# Designing a nanobody against an EthD domain-containing protein

The target is an EthD domain-containing protein: MLGFAHGQMVTGRHSSRQDMSMIRYINCIRKRADISIEEFREYWCGAEYRELLDRVAGYYQATRYSRNLTLRVEMGDRLISDRGMDEPYDGTLEFYWESARQLATLYDSEEAKALAEQLNKYQGEFIDIARSTAFFTENEAE

The starting binder is a nanobody: QVQLVESGGGLVQVGGSLRLSCVVSGSISFSGVIGWYRQAPGKRREMVADITSSGSALYAGSVKGRFTISRDNAKKTSYLQMNNVKPEDTGVYYCRLFNGQAYWGQGTQVTVSS

Predicted complex (target, then binder):
């Protein structure tokens, strides 16, 4: 399910060409427990998922997206445990925009509903939707 | 470097037809989504249509049934066939390739006259 929070458009300060993306959608995901990490990676890295994400990025006119997998190494696990942190997510899906001006209008369209349904169905094959979360962020000025 | 060049824009009468082309060159894979967007003066740029490398097309409701998007992967080219054009179709039409990030053409003007 690709959802954007109901909200006011955020106006940031002007950025240089090197600071092209001011708005980010971050989907923190957890793998379904009933599949292996190898099966999960096949979905995550697969051409079908990329095709769907490319279409979503095109519809919302994102400048880019990225798919990131949590790196599971002993040092990382120990740091999390030593600090008493919650279980890490298995990865993130991130979309980037220079501004969010158009997003609310696009979100309510029939095209957006169809894309959200397709994405939710596909992600449900390998992502535990109920244990995943998403939110928007705005870059802080440097 | 990646270059997208649109062509085929111009003046067309209401109810007429026009075919836009977008050629992608450079050392980038043509395996992503290629699409067409338009912007009228004072309006937001909007998606018109896109097509995946496998040939699956998506259309904005305002053009469905009138416009047809296609792609020729061997020529790294996308086409937008615009039929039964309306005054609302006037604007600058941009080609966009998304292959990990967005690449845009410079745009081609389409003007629909009565």
């Amino acid at each position: 399910m690709l959802g954007f929070a109901h909200g006011q458009m955020v106006t940031g300060r002007h950025s240089s060409r090197q600071d092209m993306s001011m708005i980010r959608y971050i989907n923190c995901i957890r793998k379904r427990a009933d599949i292996s990490i190898e099966e999960f990676r096949e979905y995550w890295c697969g051409a079908e998922y990329r095709e769907l994400l490319d279409r979503v990025a095109g519809y919302y006119q994102a400048t880019r997206y990225s798919r990131n997998l949590t790196l599971r190494v002993e040092m990382g696990d120990r740091l999390i445990s030593d600090r008493g942190m919650d279980e890490p997510y298995d990865g993130t899906l991130e979309f980037y925009w220079e501004s969010a001006r158009q997003l609310a209008t696009l979100y309510d369209s029939e095209e957006a509903k169809a894309l959200a349904e397709q994405l939710n169905k596909y992600q449900g094959e390998f992502i535990d939707i109920a244990r995943s979360t998403a939110f928007f962020t705005e870059n802080e000025a440097e | 470097q990646v270059q997208l060049v649109e062509s085929g824009g111009g003046l067309v009468q209401v109810g007429g037809s026009l075919r836009l082309s977008c050629v992608v060159s450079g050392s980038i894979s043509f395996s992503g989504v290629i699409g067409w967007y338009r912007q009228a003066p004072g309006k937001r740029r909007e998606m018109v249509a896109d097509i995946t490398s496998s040939g699956s097309a998506l259309y904005a409701g305002s053009v469905k049934g009138r416009f047809t998007i296609s792609r020729d992967n061997a020529k790294k080219t996308s086409y937008l066939q615009m039929n039964n054009v309306k005054p609302e179709d006037t604007g600058v039409y941009y080609c966009r390739l998304f292959n990990g990030q967005a690449y845009w053409g410079q745009g081609t003007q389409v003007t629909v006259s009565s």

The site runs from a target helix carrying E51, D54, R55 and G58, through a loop at Q61 and A62, into a strand carrying T63, R64 and Y65. The nanobody's CDR1 and CDR2 loops face the helix, CDR3 reaches the strand, and the framework meets the loop between them.

Numbering is sequential along each chain, and residues below belong to the binder unless marked as the target's. Every structure, gain, loss and neutral result here is a computational estimate, not a measurement. Each variant is compared with its parent sequence, the best design so far.

1. What happens with D50H, I51S and L58F in CDR2 and R96K in CDR3? The variant is computed to be strongly unfavorable. In the parent, D50 forms a salt bridge with target R55, L58 rests against target R55 and L115, and R96 hydrogen-bonds to the backbone of target A62. The variant has no reliable pose, so losing the charge pair is only one possible cause.

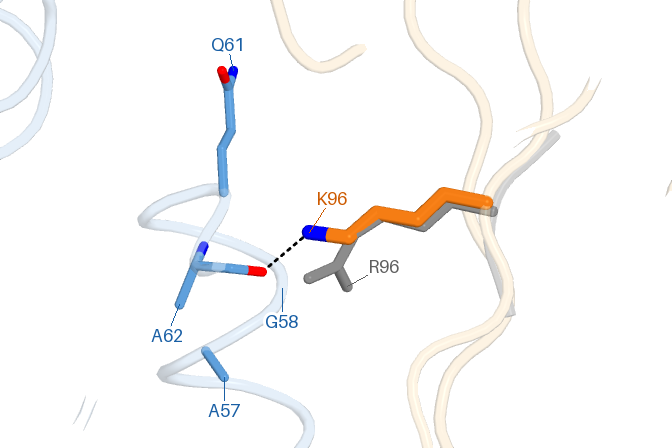
R96K near target G58 and A62, with the old side chain gray, the new one orange and target residues blue. The close-ups each come from a single predicted structure, whose polar contacts are dashed; the description keeps to bonds found in a majority of the models.

2. How do T52K, G100A and A102L fare? Together they are computed to be strongly unfavorable, with no dependable placement. T52 hydrogen-bonds to target E51, while A102 pairs backbone to backbone with target T63. Larger side chains may crowd these close approaches.

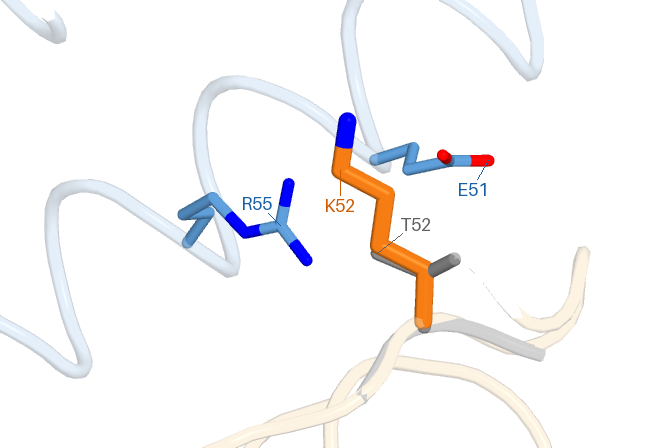
T52K overlaid on the parent pose, near target E51 and R55.

3. What about D50W, T52D and N99R? This set is computed to be highly unfavorable, and its pose is uncertain. Tryptophan removes the charge paired with target R55, and aspartate at 52 could repel target E51.

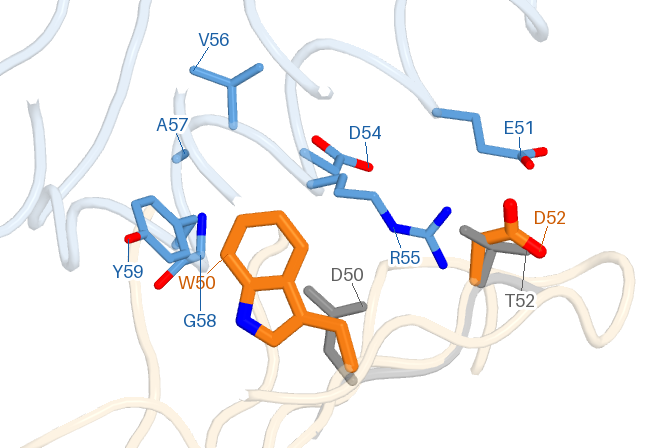
D50W and T52D overlaid on the parent pose, near target E51, D54 and R55.

4. What does V33Q do in CDR1? It is computed to be strongly favorable and is carried forward. Glutamine keeps valine's packing against target D54 and adds a hydrogen bond to that residue's backbone. In this background the bond plausibly explains the gain, even though L58 loses contact with target L115.

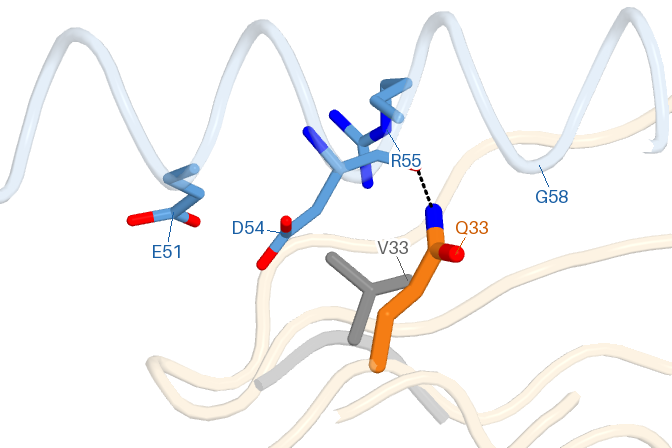
V33Q beside target D54 and R55.

5. How does F98R in CDR3 compare? The replacement is computed to be strongly unfavorable. Phenylalanine lies against target D54, R64 and Y65, spanning helix and strand. Arginine yields no trustworthy pose, suggesting that a ring suits this surface better than a flexible, charged chain.

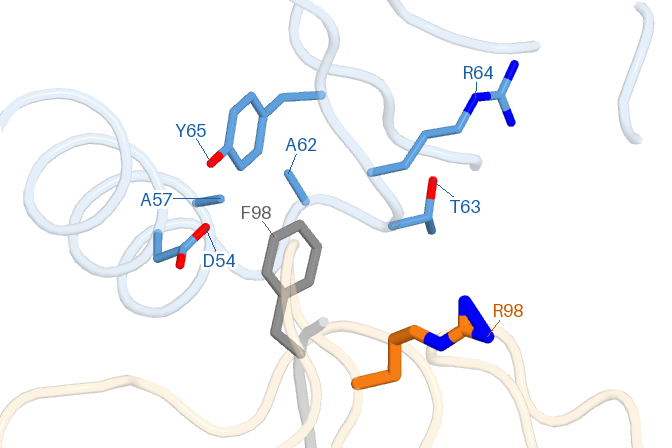
F98R among target D54, R64 and Y65.

6. And Q101K, further along CDR3? Its effect is computed to be neutral, so the parent sequence stays. Both side chains only graze target T63 and R64, which may be why the added charge matters little.

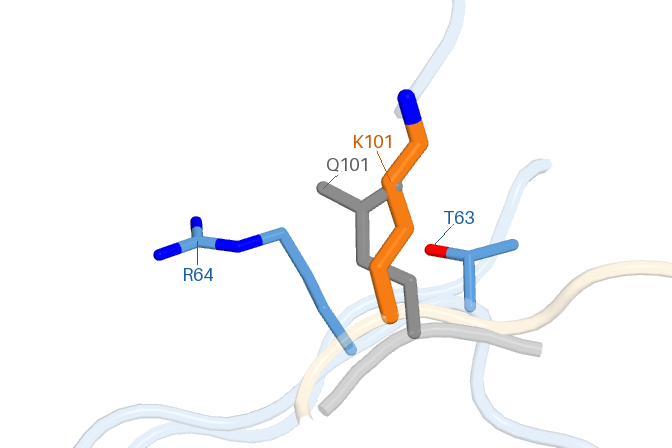
Q101K beside target T63 and R64.

7. What comes of combining L58M, F98Y, G100R and Q101K? The combination is computed to be favorable and becomes the parent sequence. M58 keeps the packing against target R55 and regains target L115. Y98 stays against target R64 and Y65, trading contact with target D54 for a hydrogen bond to the backbone of target Y65. R100 and K101 hardly reach the target, so M58 and Y98 are the likelier contributors, though neither is tested alone.

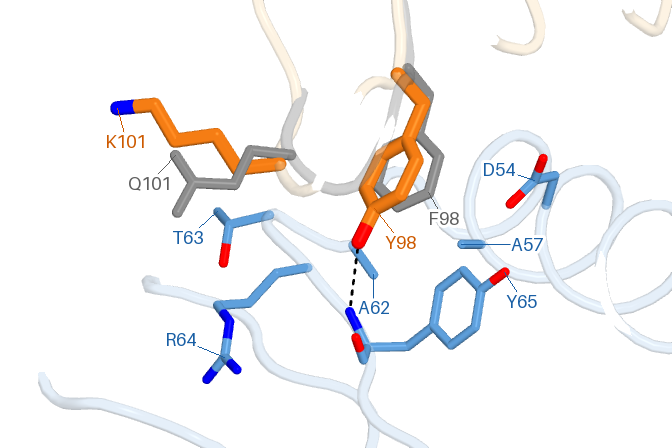
F98Y and Q101K near target T63, R64 and Y65.

8. How does CDR2 respond to S53A, S56G and A57G? The result is computed to be strongly unfavorable, without a reliable pose. In the parent, S53 hydrogen-bonds to target E51 and S56 to target R55. Both hydroxyls disappear, and the glycines may also loosen the loop.

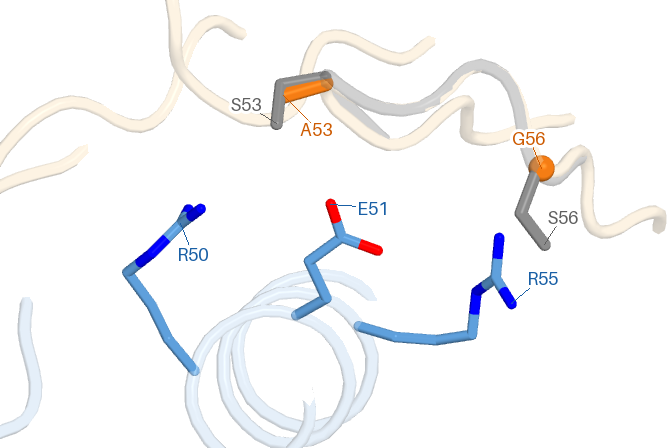
S53A and S56G overlaid on the parent pose, near target E51 and R55.

9. What follows from D50R, S53T, R100I and A102S? These replacements are computed to be highly unfavorable. The new contacts are uncertain, but D50R puts a positive charge where an acid pairs with target R55, making repulsion a reasonable suspect.

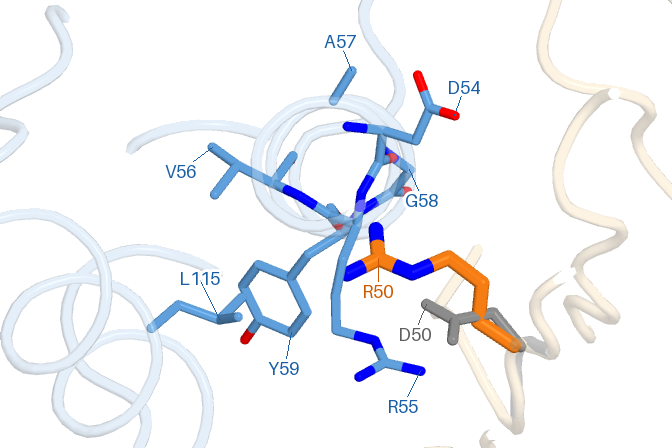
D50R overlaid on the parent pose, near target R55 and Y59.

10. Where do S53H, Y98F and A102S lead? The variant is computed to be strongly unfavorable. H53 loses the hydrogen bond to target E51, and F98 the one to the backbone of target Y65. S102 adds bonds to the backbone of target A62 and T63, but R96 lets go of target A62 and framework W104 of target Q61. The losses apparently outweigh the gains.

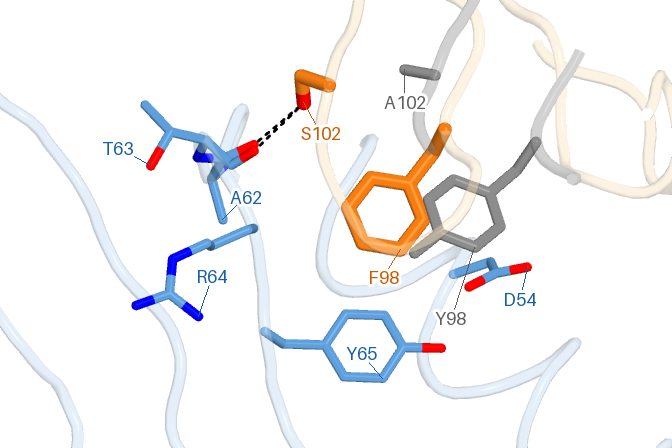
Y98F and A102S near target A62, T63 and Y65.

11. What is the effect of S54R, M58Q, R96Q and Y98Q? It is computed to be strongly unfavorable, leaving the pose unresolved. The set removes a serine bonded to target E51, a methionine against target L115 and the ring against target Y65. Their separate costs cannot be told apart.

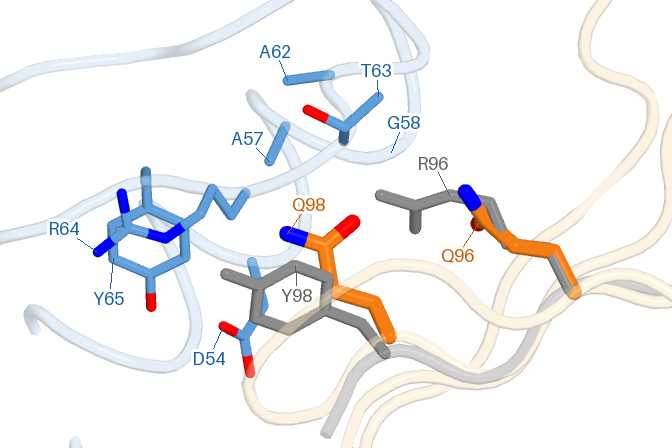
Y98Q and R96Q overlaid on the parent pose, near target G58, A62 and Y65.

12. What does A57K do alone in CDR2? It is computed to be strongly unfavorable, with no credible placement. A57 only brushes target R55, so the contacts do not explain the result.

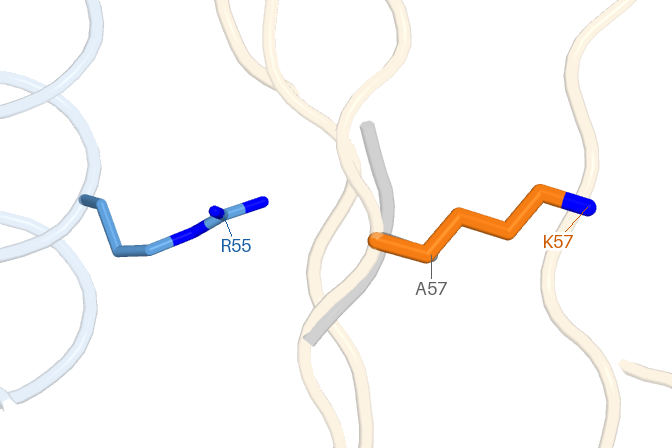
A57K overlaid on the parent pose, beside target R55.

13. How about Q33P, D50N and Y98S? The trio is computed to be highly unfavorable, and no clear pose emerges. Proline cannot make glutamine's bond to target D54, asparagine cannot form a salt bridge with target R55, and serine lacks a ring to lay against the strand. Any of these could contribute.

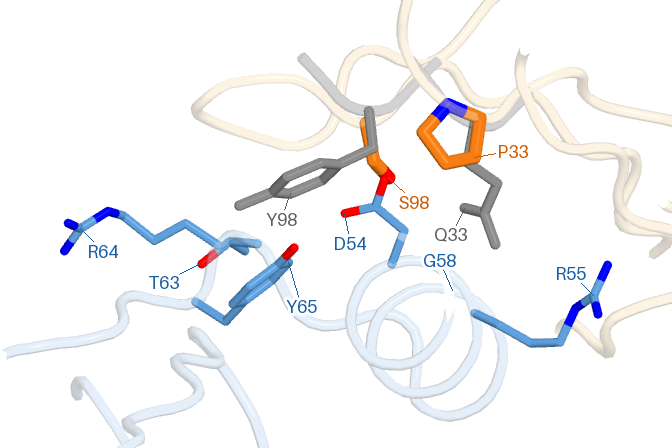
Y98S and Q33P overlaid on the parent pose, near target D54, R64 and Y65.

14. What happens when Q33V, A57K and R96Q come together? They are computed to be favorable, and all are carried forward. V33 packs against target D54 and R55. Q96 bonds to the backbone of target G58 instead of target A62, and packs there too. Y98 gains packing against target D54 and A57 but loses it at target R64, while S53 gives up its bond to target E51. K57 still only skims target R55. Earlier, glutamine beats valine at 33 and A57K alone is costly, so the gain probably depends on R96Q or on the combination.

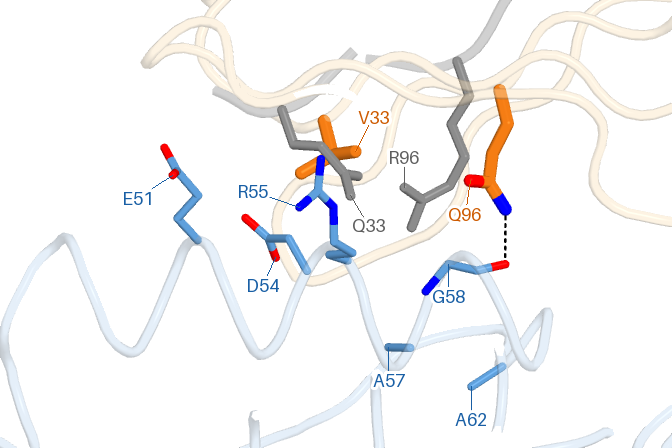
Q33V and R96Q near target D54, R55 and G58.

15. How do the conservative replacements D50E, Y98F and R100K compare? They are computed to be unfavorable. E50 keeps the salt bridge with target R55, but S56 and M58 lose their contacts with that arginine, perhaps because the longer acid shifts it. F98 lacks the bonds that Y98 now makes to the backbone of target A62 and R64. K100 retains the backbone bonds that R100 now makes to target D54 and Y65, but not its packing against the latter.

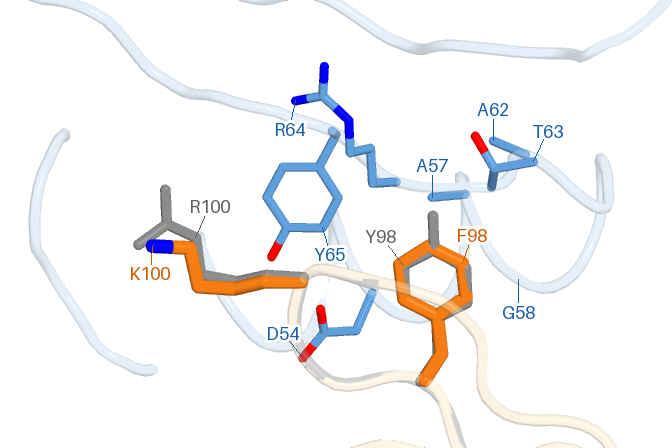
Y98F and R100K near target D54, A62, R64 and Y65.

16. What of V33Y, I51M and K57Y? This variant is computed to be strongly unfavorable and cannot be placed reliably. I51 and K57 scarcely meet the target, whereas V33 sits against target D54 and R55, where tyrosine may be too bulky.

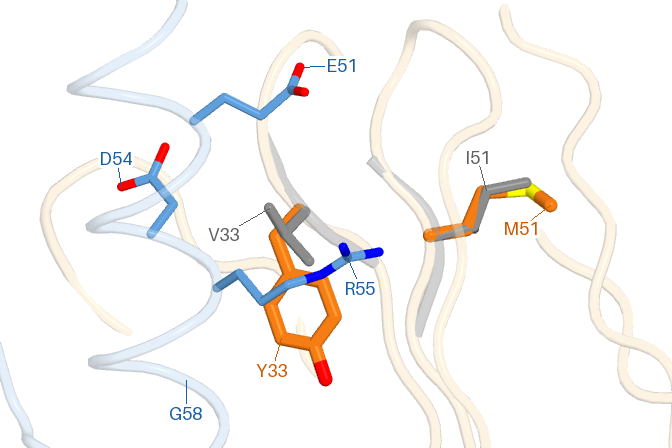
V33Y and I51M overlaid on the parent pose, near target D54 and R55.

17. What do D50T, M58S, Y98N and R100Q change? The outcome is computed to be strongly unfavorable. T50 and S58 make no lasting contact, S56 loses its bonds to target R55, and S54 its bond to target E51. N98 only grazes the helix. Q100 preserves arginine's contacts, which points toward the other replacements as the cause.

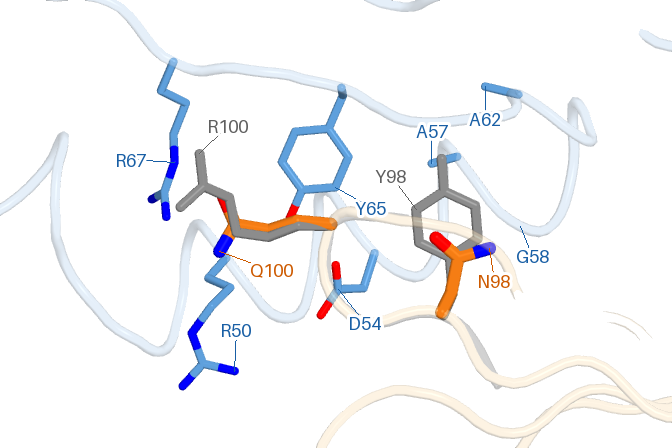
Y98N and R100Q near target D54, A57, G58 and Y65.

18. How do T52H, S53N, S56N and Y98T fare? They are computed to be highly unfavorable, with no dependable pose. Larger CDR2 side chains may disrupt the hydrogen bonds to target E51 and R55, and threonine probably cannot span helix and strand as tyrosine does.

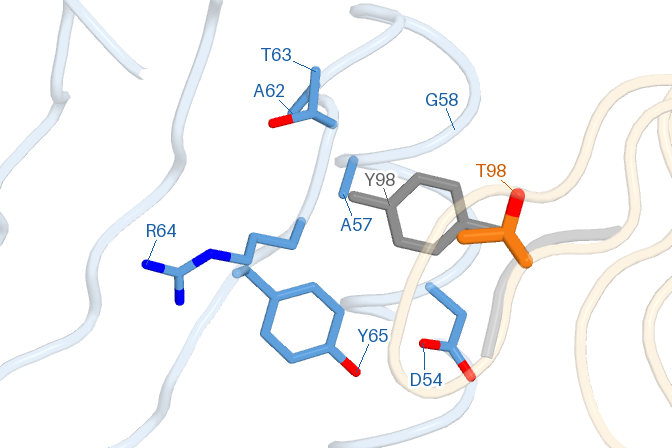
Y98T overlaid on the parent pose, near target D54, A62 and Y65.

The best design overall is variant 14: QVQLVESGGGLVQVGGSLRLSCVVSGSISFSGVIGWYRQAPGKRREMVADITSSGSKMYAGSVKGRFTISRDNAKKTSYLQMNNVKPEDTGVYYCQLYNRKAYWGQGTQVTVSS

It carries A57K, L58M, R96Q, F98Y, G100R and Q101K. Relative to the start it is computed to be strongly favorable, and its interface is predicted with confidence.

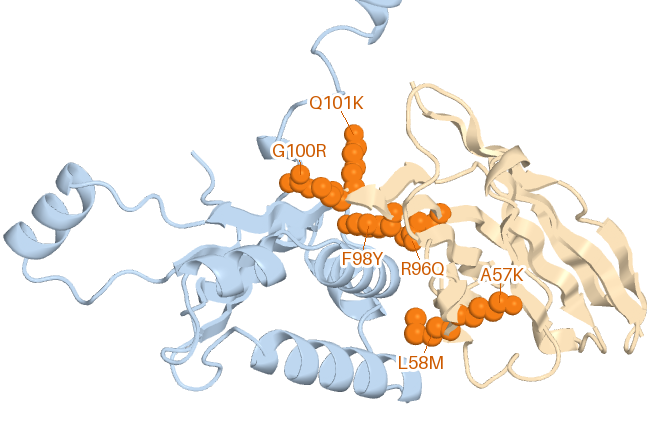
The final complex, with the target pale blue, the binder pale orange and side chains that differ from the start as orange spheres.

So what does this target want from a binder? Along the helix, the predictions favor a short acid at 50 paired with target R55, and small hydroxyl side chains at 52, 54 and 56 bonding to target E51 and R55. A hydrophobic chain at 58 reaches toward target L115. Position 33 takes valine or glutamine, depending on the surrounding sequence.

In CDR3, the predictions favor an aromatic ring at 98, with tyrosine also able to bond to the target backbone. Q96 meets target G58, while the backbones of R100 and A102 pair with target Y65 and T63. Framework Y37, R45 and W104 gather around target Q61, though no variant tests them.

The predictions argue against removing the negative charge at 50 or the ring at 98, and against enlarging or stripping the small polar CDR2 side chains. Most of that evidence comes from combined replacements, and A57K shows that a change computed to be costly alone can still belong to a better design.